A nanobody against an XRE family transcriptional regulator

The starting nanobody covered a largely hydrophobic surface of this Bacillaceae regulator, running from the N-terminal tail across leucine-rich helices to a patch of tyrosine, valine and histidine, with acidic residues along the edge. All structures and binding effects described here came from computation, and none was checked by experiment.

Target sequence: MRELNLDDLLELADEEDKLLNKKLKISKIIYETMKERNLSMKKVADQIEGIGSANISRIVHGENYKINALLKVLELLDLELEVVSKKVEK

Starting nanobody: QVQLQESGGGLVQAGGSLRLSCAASGTIDPLLVYGWYRQAPGKERELVAGIFPNGSTNYADSVKSRFTISRDNAKNTVYLQMNSLKPEDTAVYYCAAAHLFDPSDQYWGQGTQVTVSS

Predicted starting complex, target first:
């Protein structure tokens, strides 16, 4: 029996699902950082004014969230958001 | 830690419909991605549909618009609604789940046979 492969599921995505792929890359880094530091969603939310556990959950699950909420979580976790230009090859 | 049990397979005439169910039991992680795979005789297993924790769904081109994957979180059950069935949909259908951020954490059902007669 073949193992389920997330890459196979992501390859089924049409262009509309490419947004989820990008959000999940951010989500994975946040999830891994919280796990490394033994931080629950509640512990993270408690340290950020105006951010609840629901905000953290939305970020981790790749749901819709406000950019300000993401930036506050990144700051708490000592993470930076960097935007780079893509290079187009023929 | 997670057990998956498929049901709802059977014999159906071409053009008909079936609804497959995949009941999950055990310690259910909310970050699981669920998928349906199928394997026809003499063919490789192929991914049919998937559903992500945020509710987003994906489909193979061969089943798009005919099949719908859905989830009932209260019952820990994933469904595959199969409409407008064709003989080429005949296969063993498998439910699978994997952790979104740790794919080595995977679970598979035993499979359920779907046979579409012309």
């Amino acid at each position: 029996m073949r193992e389920l492969n997330l890459d196979d599921l992501l390859e089924l995505a049409d262009e509309e699902d490419k947004l989820l792929n990008k959000k999940l890359k951010i989500s994975k880094i946040i999830y891994e950082t919280m796990k490394e530091r033994n931080l629950s969603m509640k512990k993270v939310a408690d340290q950020i004014e105006g951010i609840g556990s629901a905000n953290i959950s939305r970020i981790v699950h790749g749901e819709n969230y406000k950019i300000n909420a993401l930036l506050k979580v990144l700051e708490l976790l000592d993470l930076e958001l960097e935007v780079v230009s893509k290079k187009v090859e023929k | 830690q997670v057990q998956l049990q498929e049901s709802g397979g059977g014999l159906v005439q071409a053009g008909g419909s079936l609804r497959l169910s995949c009941a999950a039991s055990g310690t259910i992680d909310p970050l699981l991605v669920y998928g349906w795979y199928r394997q026809a005789p003499g063919k490789e297993r192929e991914l049919v549909a998937g559903i992500f924790p945020n509710g987003s769904t994906n489909y193979a081109d061969s089943v798009k618009s005919r099949f719908t994957i859905s989830r009932d979180n209260a019952k820990n059950t994933v469904y595959l609604q199969m409409n407008s069935l064709k003989p080429e949909d005949t296969a063993v259908y498998y439910c699978a789940a994997a952790h979104l951020f740790d794919p080595s954490d995977q679970y598979w059902g035993q499979g359920t046979q779907v046979t579409v007669s012309s």

Residues were numbered sequentially along each chain, without an antibody numbering scheme. Each design was compared with the parent, the best design up to that point.

1. N58D changed Asn58 in CDR2, which hydrogen-bonded to the backbone of target Leu9 and rested against Leu12 and Ala13. The design was a poorer predicted binder, with no reliable binding geometry. Nearby target acids, including Asp17, may have repelled the new carboxylate.

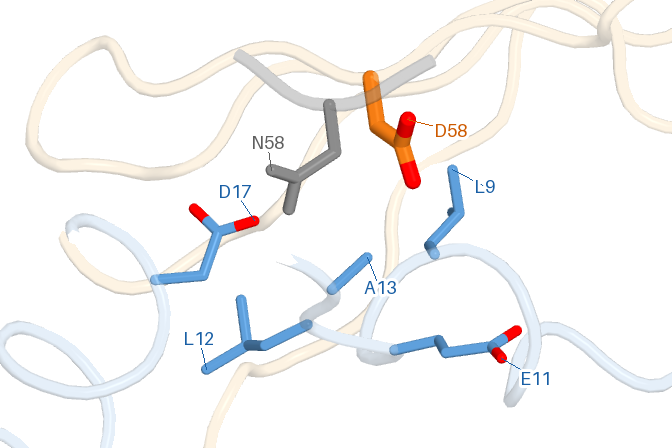
N58D near target Leu9, Leu12, Ala13 and Asp17, with the old side chain gray, the new one orange and target residues blue. Here and below, any dashes link polar atoms that lie close in one sampled model; the text counts only contacts that most of the models share.

2. L100P replaced a CDR3 leucine lying against target Leu6 and Leu24. The change was predicted to destabilize the complex, and the model could not place the nanobody with confidence. Proline probably shortened the hydrophobic reach and constrained the loop.

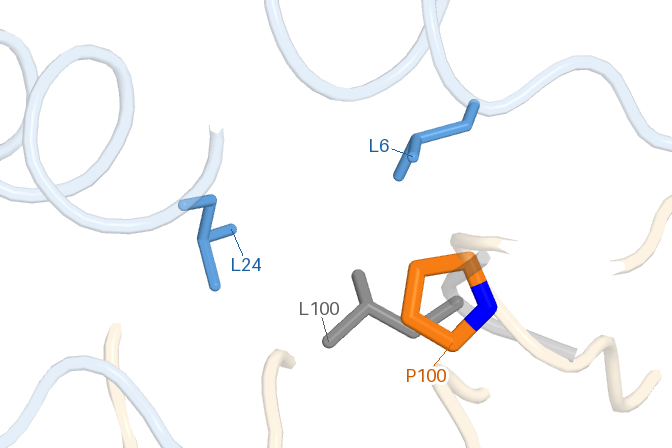
L100P with target Leu6 and Leu24.

3. L31Y+A98F altered Leu31 in CDR1, which contacted target Tyr31, Val60 and His61, and Ala98 in CDR3, which touched Leu4. A poorer predicted binder resulted, its placement uncertain. Either ring might have crowded its site.

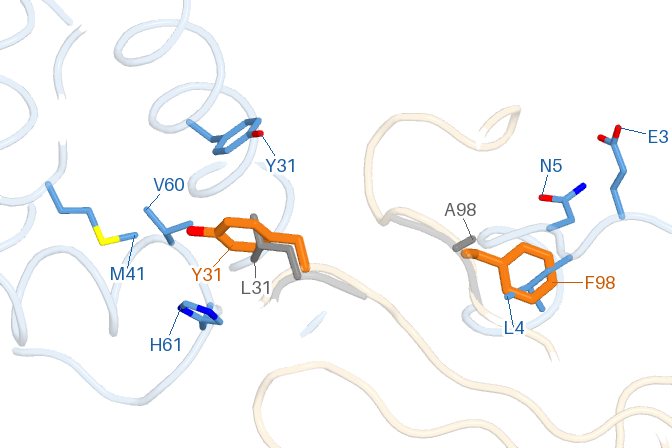
L31Y+A98F, overlaid on the parent's pose, with target Leu4, Tyr31, Val60 and His61.

4. L31F+Y59S+F101I changed Leu31 again, along with CDR2 Tyr59, which grazed target Leu12, and CDR3 Phe101, which lay against Ser27, Lys28 and Tyr31. Together they were predicted to destabilize the complex, and no dependable pose emerged. Reshaping both side chains flanking target Tyr31 may have spoiled the fit.

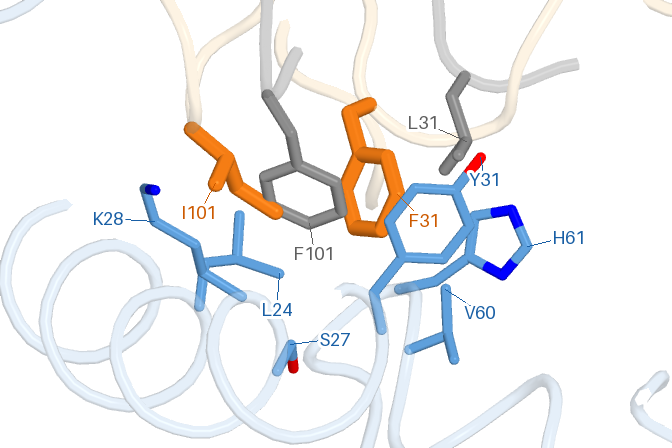
L31F and F101I with target Ser27, Lys28, Tyr31, Val60 and His61.

5. P30Q+V33Y changed two CDR1 residues: Pro30 brushed target His61, and Val33 contacted Leu6 and Leu9. Predicted binding was about the same, so the parent stayed. Gln30 hydrogen-bonded to His61 through its own backbone, while Tyr33 added contact with Leu4 and a hydrogen bond to the Leu6 backbone. The extra contacts brought no evident net benefit.

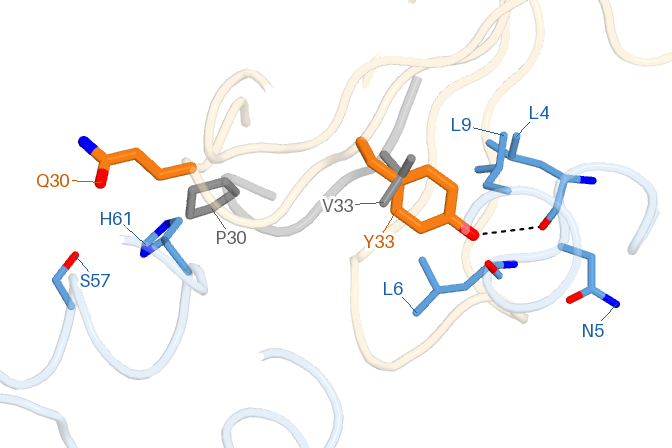
P30Q+V33Y with target Leu4, Leu6, Leu9 and His61.

6. F101N alone removed the ring resting on target Ser27, Lys28 and Tyr31. This was a poorer predicted binder, without a trustworthy pose. A small polar amide probably could not replace the broad nonpolar face of phenylalanine.

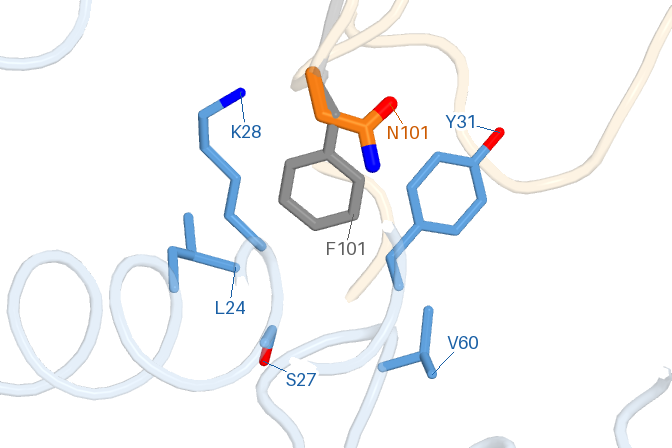
F101N, overlaid on the parent's pose, with target Ser27, Lys28 and Tyr31.

7. H99Y replaced the CDR3 histidine that leaned on target Tyr31. The model predicted a destabilized complex and left the binding mode unresolved. The longer ring may not have fitted, though no contacts were available to confirm that.

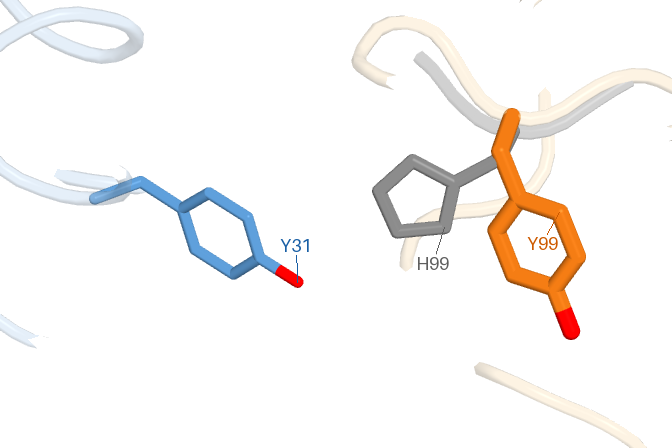
H99Y, overlaid on the parent's pose, with target Tyr31.

8. V33L lengthened the side chain touching target Leu6 and Leu9. The change was predicted to be roughly neutral and was not kept. Leu33 contacted Leu4 and Leu9, apparently trading one hydrophobic partner for another.

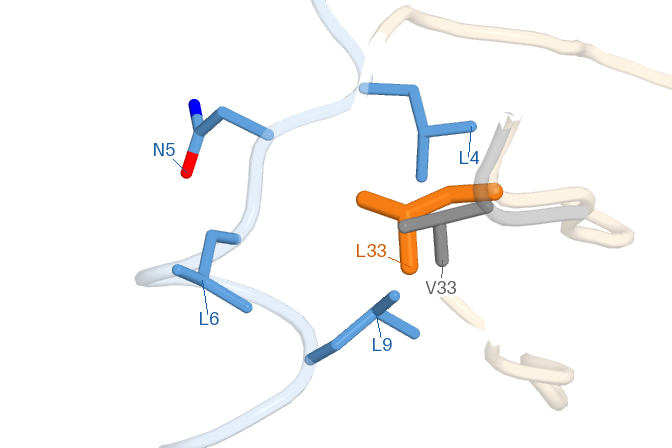
V33L with target Leu4, Leu6 and Leu9.

9. Q106N shortened a CDR3 residue that touched target Glu3 and Leu4 and hydrogen-bonded to the Leu4 backbone. Predicted stability hardly moved, and the parent was retained. Asn106 reached only Glu3, and binder Val33 lost Leu6, suggesting that the missing contacts were dispensable.

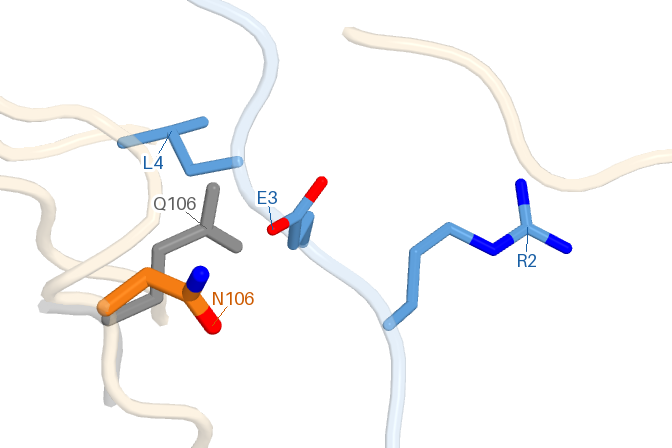
Q106N with target Arg2, Glu3 and Leu4.

10. N54L+N58D+Y59N changed three CDR2 residues. Asn54 touched target Leu20 and hydrogen-bonded to the Gly62 backbone, Asn58 bonded to the Leu9 backbone, and Tyr59 skimmed Leu12. The combination was a poorer predicted binder and could not be positioned reliably. N58D had been unfavorable alone and might have sufficed to explain this.

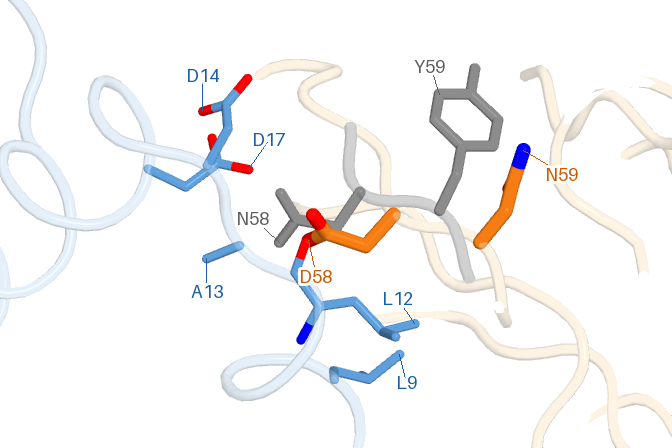
N58D and Y59N with target Leu9, Leu12, Asp14 and Asp17.

11. L31I+Y59E+F101R replaced Leu31 and Phe101, both against target Tyr31, and Tyr59 at the edge of Leu12. These changes were predicted to destabilize the complex, leaving its arrangement in doubt. Losing the ring and placing arginine near target Lys28 could have contributed, but no change was isolated.

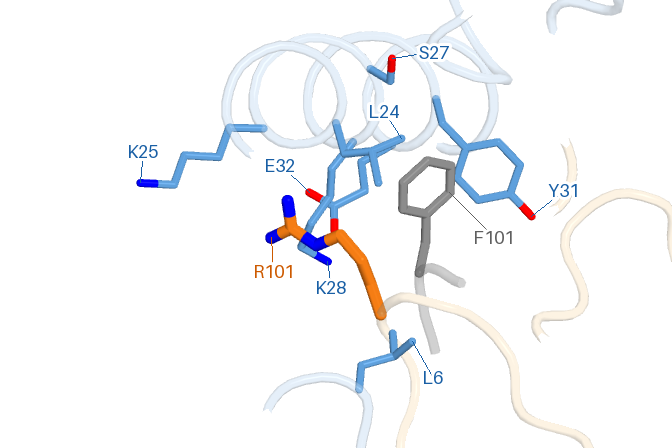
F101R, overlaid on the parent's pose, with target Leu24, Lys25, Lys28 and Tyr31.

12. S56T added a methyl group to a CDR2 serine in marginal contact with target Leu20. The design was a better predicted binder and became the parent. Thr56 sat against Leu20, probably burying more nonpolar surface while retaining a hydroxyl.

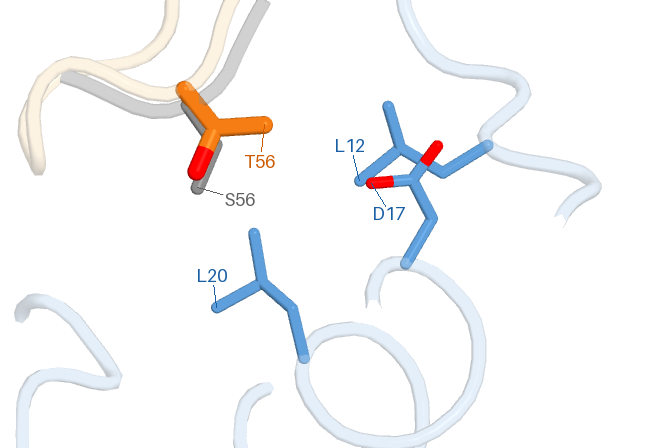
S56T with target Leu12, Asp17 and Leu20.

13. P30S+N54S+N58R came next. In the new parent, Pro30 brushed target His61, Asn54 touched Glu63, and Asn58 bonded to the Leu9 backbone. The set was predicted to stabilize the complex and was carried forward. Ser30 hydrogen-bonded to His61, while Ser54 made only glancing contacts. Arg58 kept the Leu9 bond, lay against Leu12 and Ala13, formed a salt bridge with Asp17, and hydrogen-bonded to Asn21 and the Asp17 backbone. A positive charge plausibly suited this acidic edge, consistent with design 1, although the three changes shared the credit.

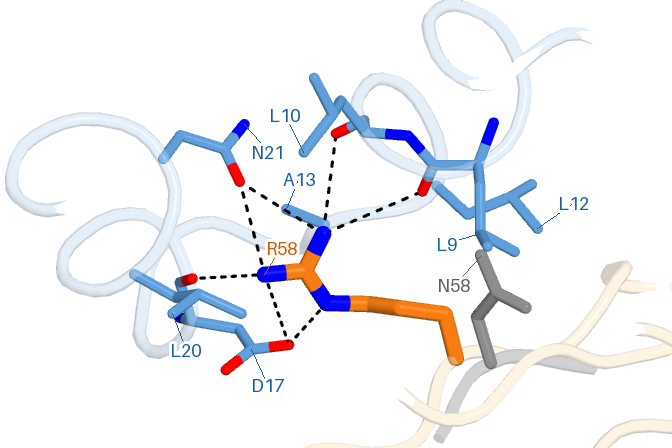
N58R with target Leu9, Leu12, Ala13, Asp17 and Asn21.

14. L31N+S54H changed Leu31, still against target Tyr31, Val60 and His61, and Ser54, which skimmed Leu20 and the stretch from His61 to Glu63. The pair made a poorer predicted binder. Asn31 hydrogen-bonded to His61 but gave up the leucine's packing. His54 contacted Leu20, His61 and Glu63 and bonded to the His61 backbone, while binder Ser30 lost its bond to His61. The lost hydrophobic contact may have outweighed the additions.

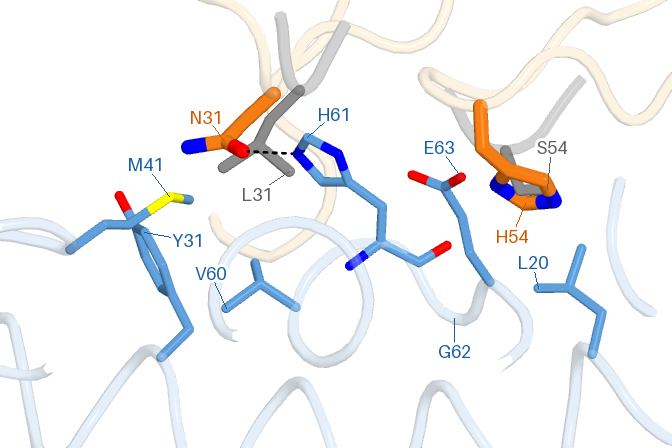
L31N+S54H with target Leu20, Tyr31, Val60, His61 and Glu63.

15. V33L was tried on the current parent, where Val33 touched only target Leu6. Predicted binding was essentially unchanged, and valine stayed. Leu33 reached Leu4, Leu6 and Leu9, but binder Tyr37 lost a hydrogen bond to the target Asn5 backbone, possibly offsetting the added packing.

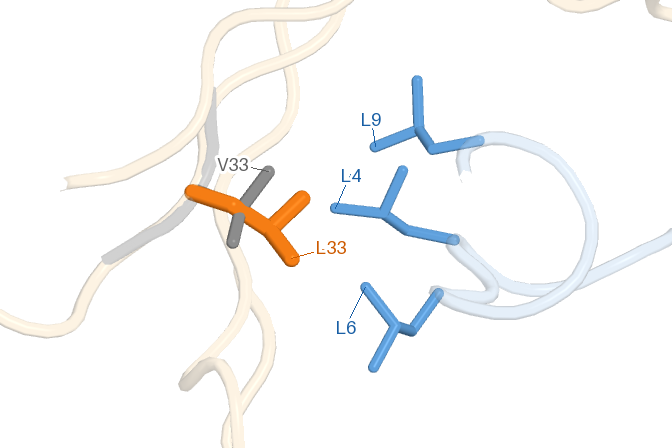
V33L with target Leu4, Leu6 and Leu9.

16. S54D replaced the serine loosely touching target Leu20, His61, Gly62 and Glu63. Predicted to stabilize the complex, it entered the parent. Asp54 settled against Leu20 and Glu63. These contacts did not readily explain the gain, since Glu63 carried the same charge.

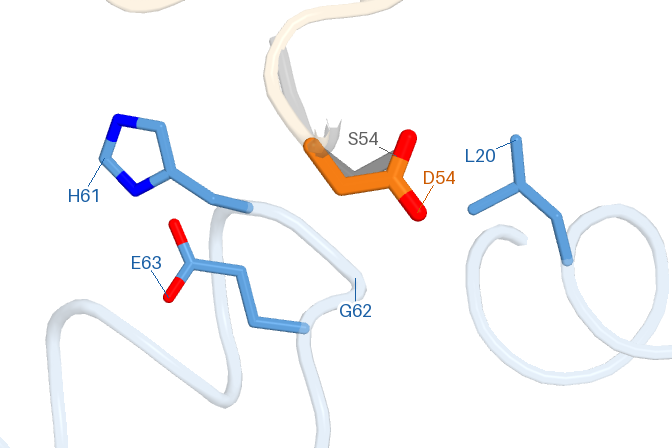
S54D with target Leu20, His61, Gly62 and Glu63.

17. G35V+F101Y changed Gly35 in CDR1, which scarcely reached target Leu4, and Phe101, against Ser27, Lys28 and Tyr31. The result was a better predicted binder, and both changes were kept. Val35 packed against Leu4. Tyr101 retained the ring's contacts, added Leu24 and Val60, and hydrogen-bonded to Ser27 and the Val60 backbone. Binder Phe52 lost Leu24, and Tyr37 and Arg58 lost their bonds to the Asn5 and Leu9 backbones. Filling space beside Leu4 and anchoring the ring could each have helped.

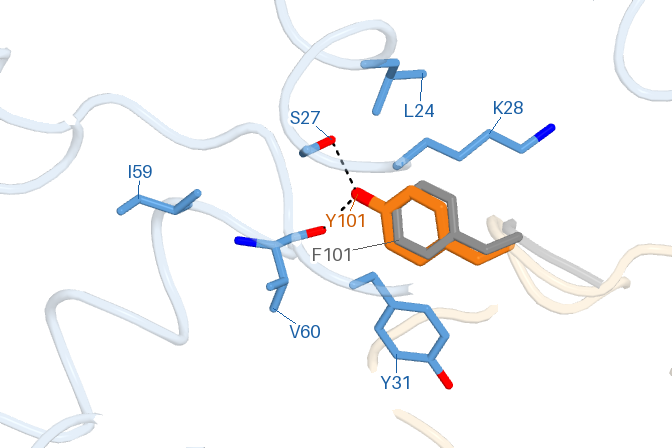
F101Y with target Leu24, Ser27, Lys28, Tyr31 and Val60.

Design 17 was the best overall, carrying P30S+G35V+N54D+S56T+N58R+F101Y. It was a far better predicted binder than the start, with a confidently modeled interface.

Final nanobody: QVQLQESGGGLVQAGGSLRLSCAASGTIDSLLVYVWYRQAPGKERELVAGIFPDGTTRYADSVKSRFTISRDNAKNTVYLQMNSLKPEDTAVYYCAAAHLYDPSDQYWGQGTQVTVSS

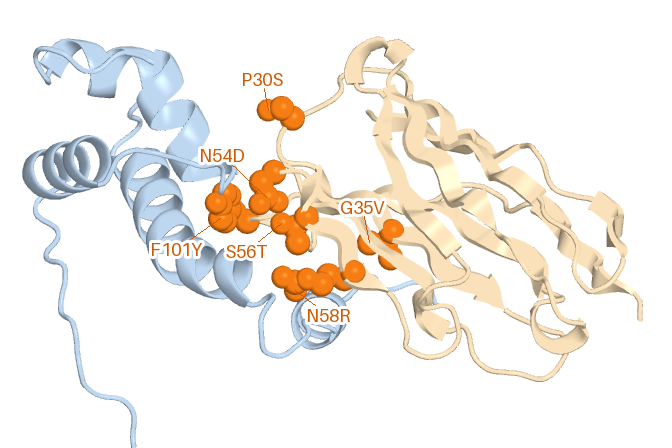
The final complex, with the target pale blue, the binder pale orange and side chains differing from the start shown as orange spheres.

For this target, the predictions favored a hydrophobic core with polar partners around it. Binder Val35, Tyr37, Ala98 and Trp108 covered target Leu4, while Leu47 and Phe52 met Leu9 and its neighbors. Leu100 against Leu24 and Thr56 against Leu20 extended that cover. Around target Tyr31, the preferred set was Leu31, His99 and an aromatic ring at 101, with tyrosine in the best design. Arg58 complemented target Asp17 and Ser30 bonded to His61, though neither change was tested alone. Aspartate was preferred to serine at 54, while positions 33 and 106 tolerated the substitutions tried.

The predictions argued against aspartate at 58, proline at 100, tyrosine at 99 and loss of the ring at 101. Every design replacing Leu31 was also a poorer predicted binder, but each carried other changes, so keeping that leucine was the cautious choice.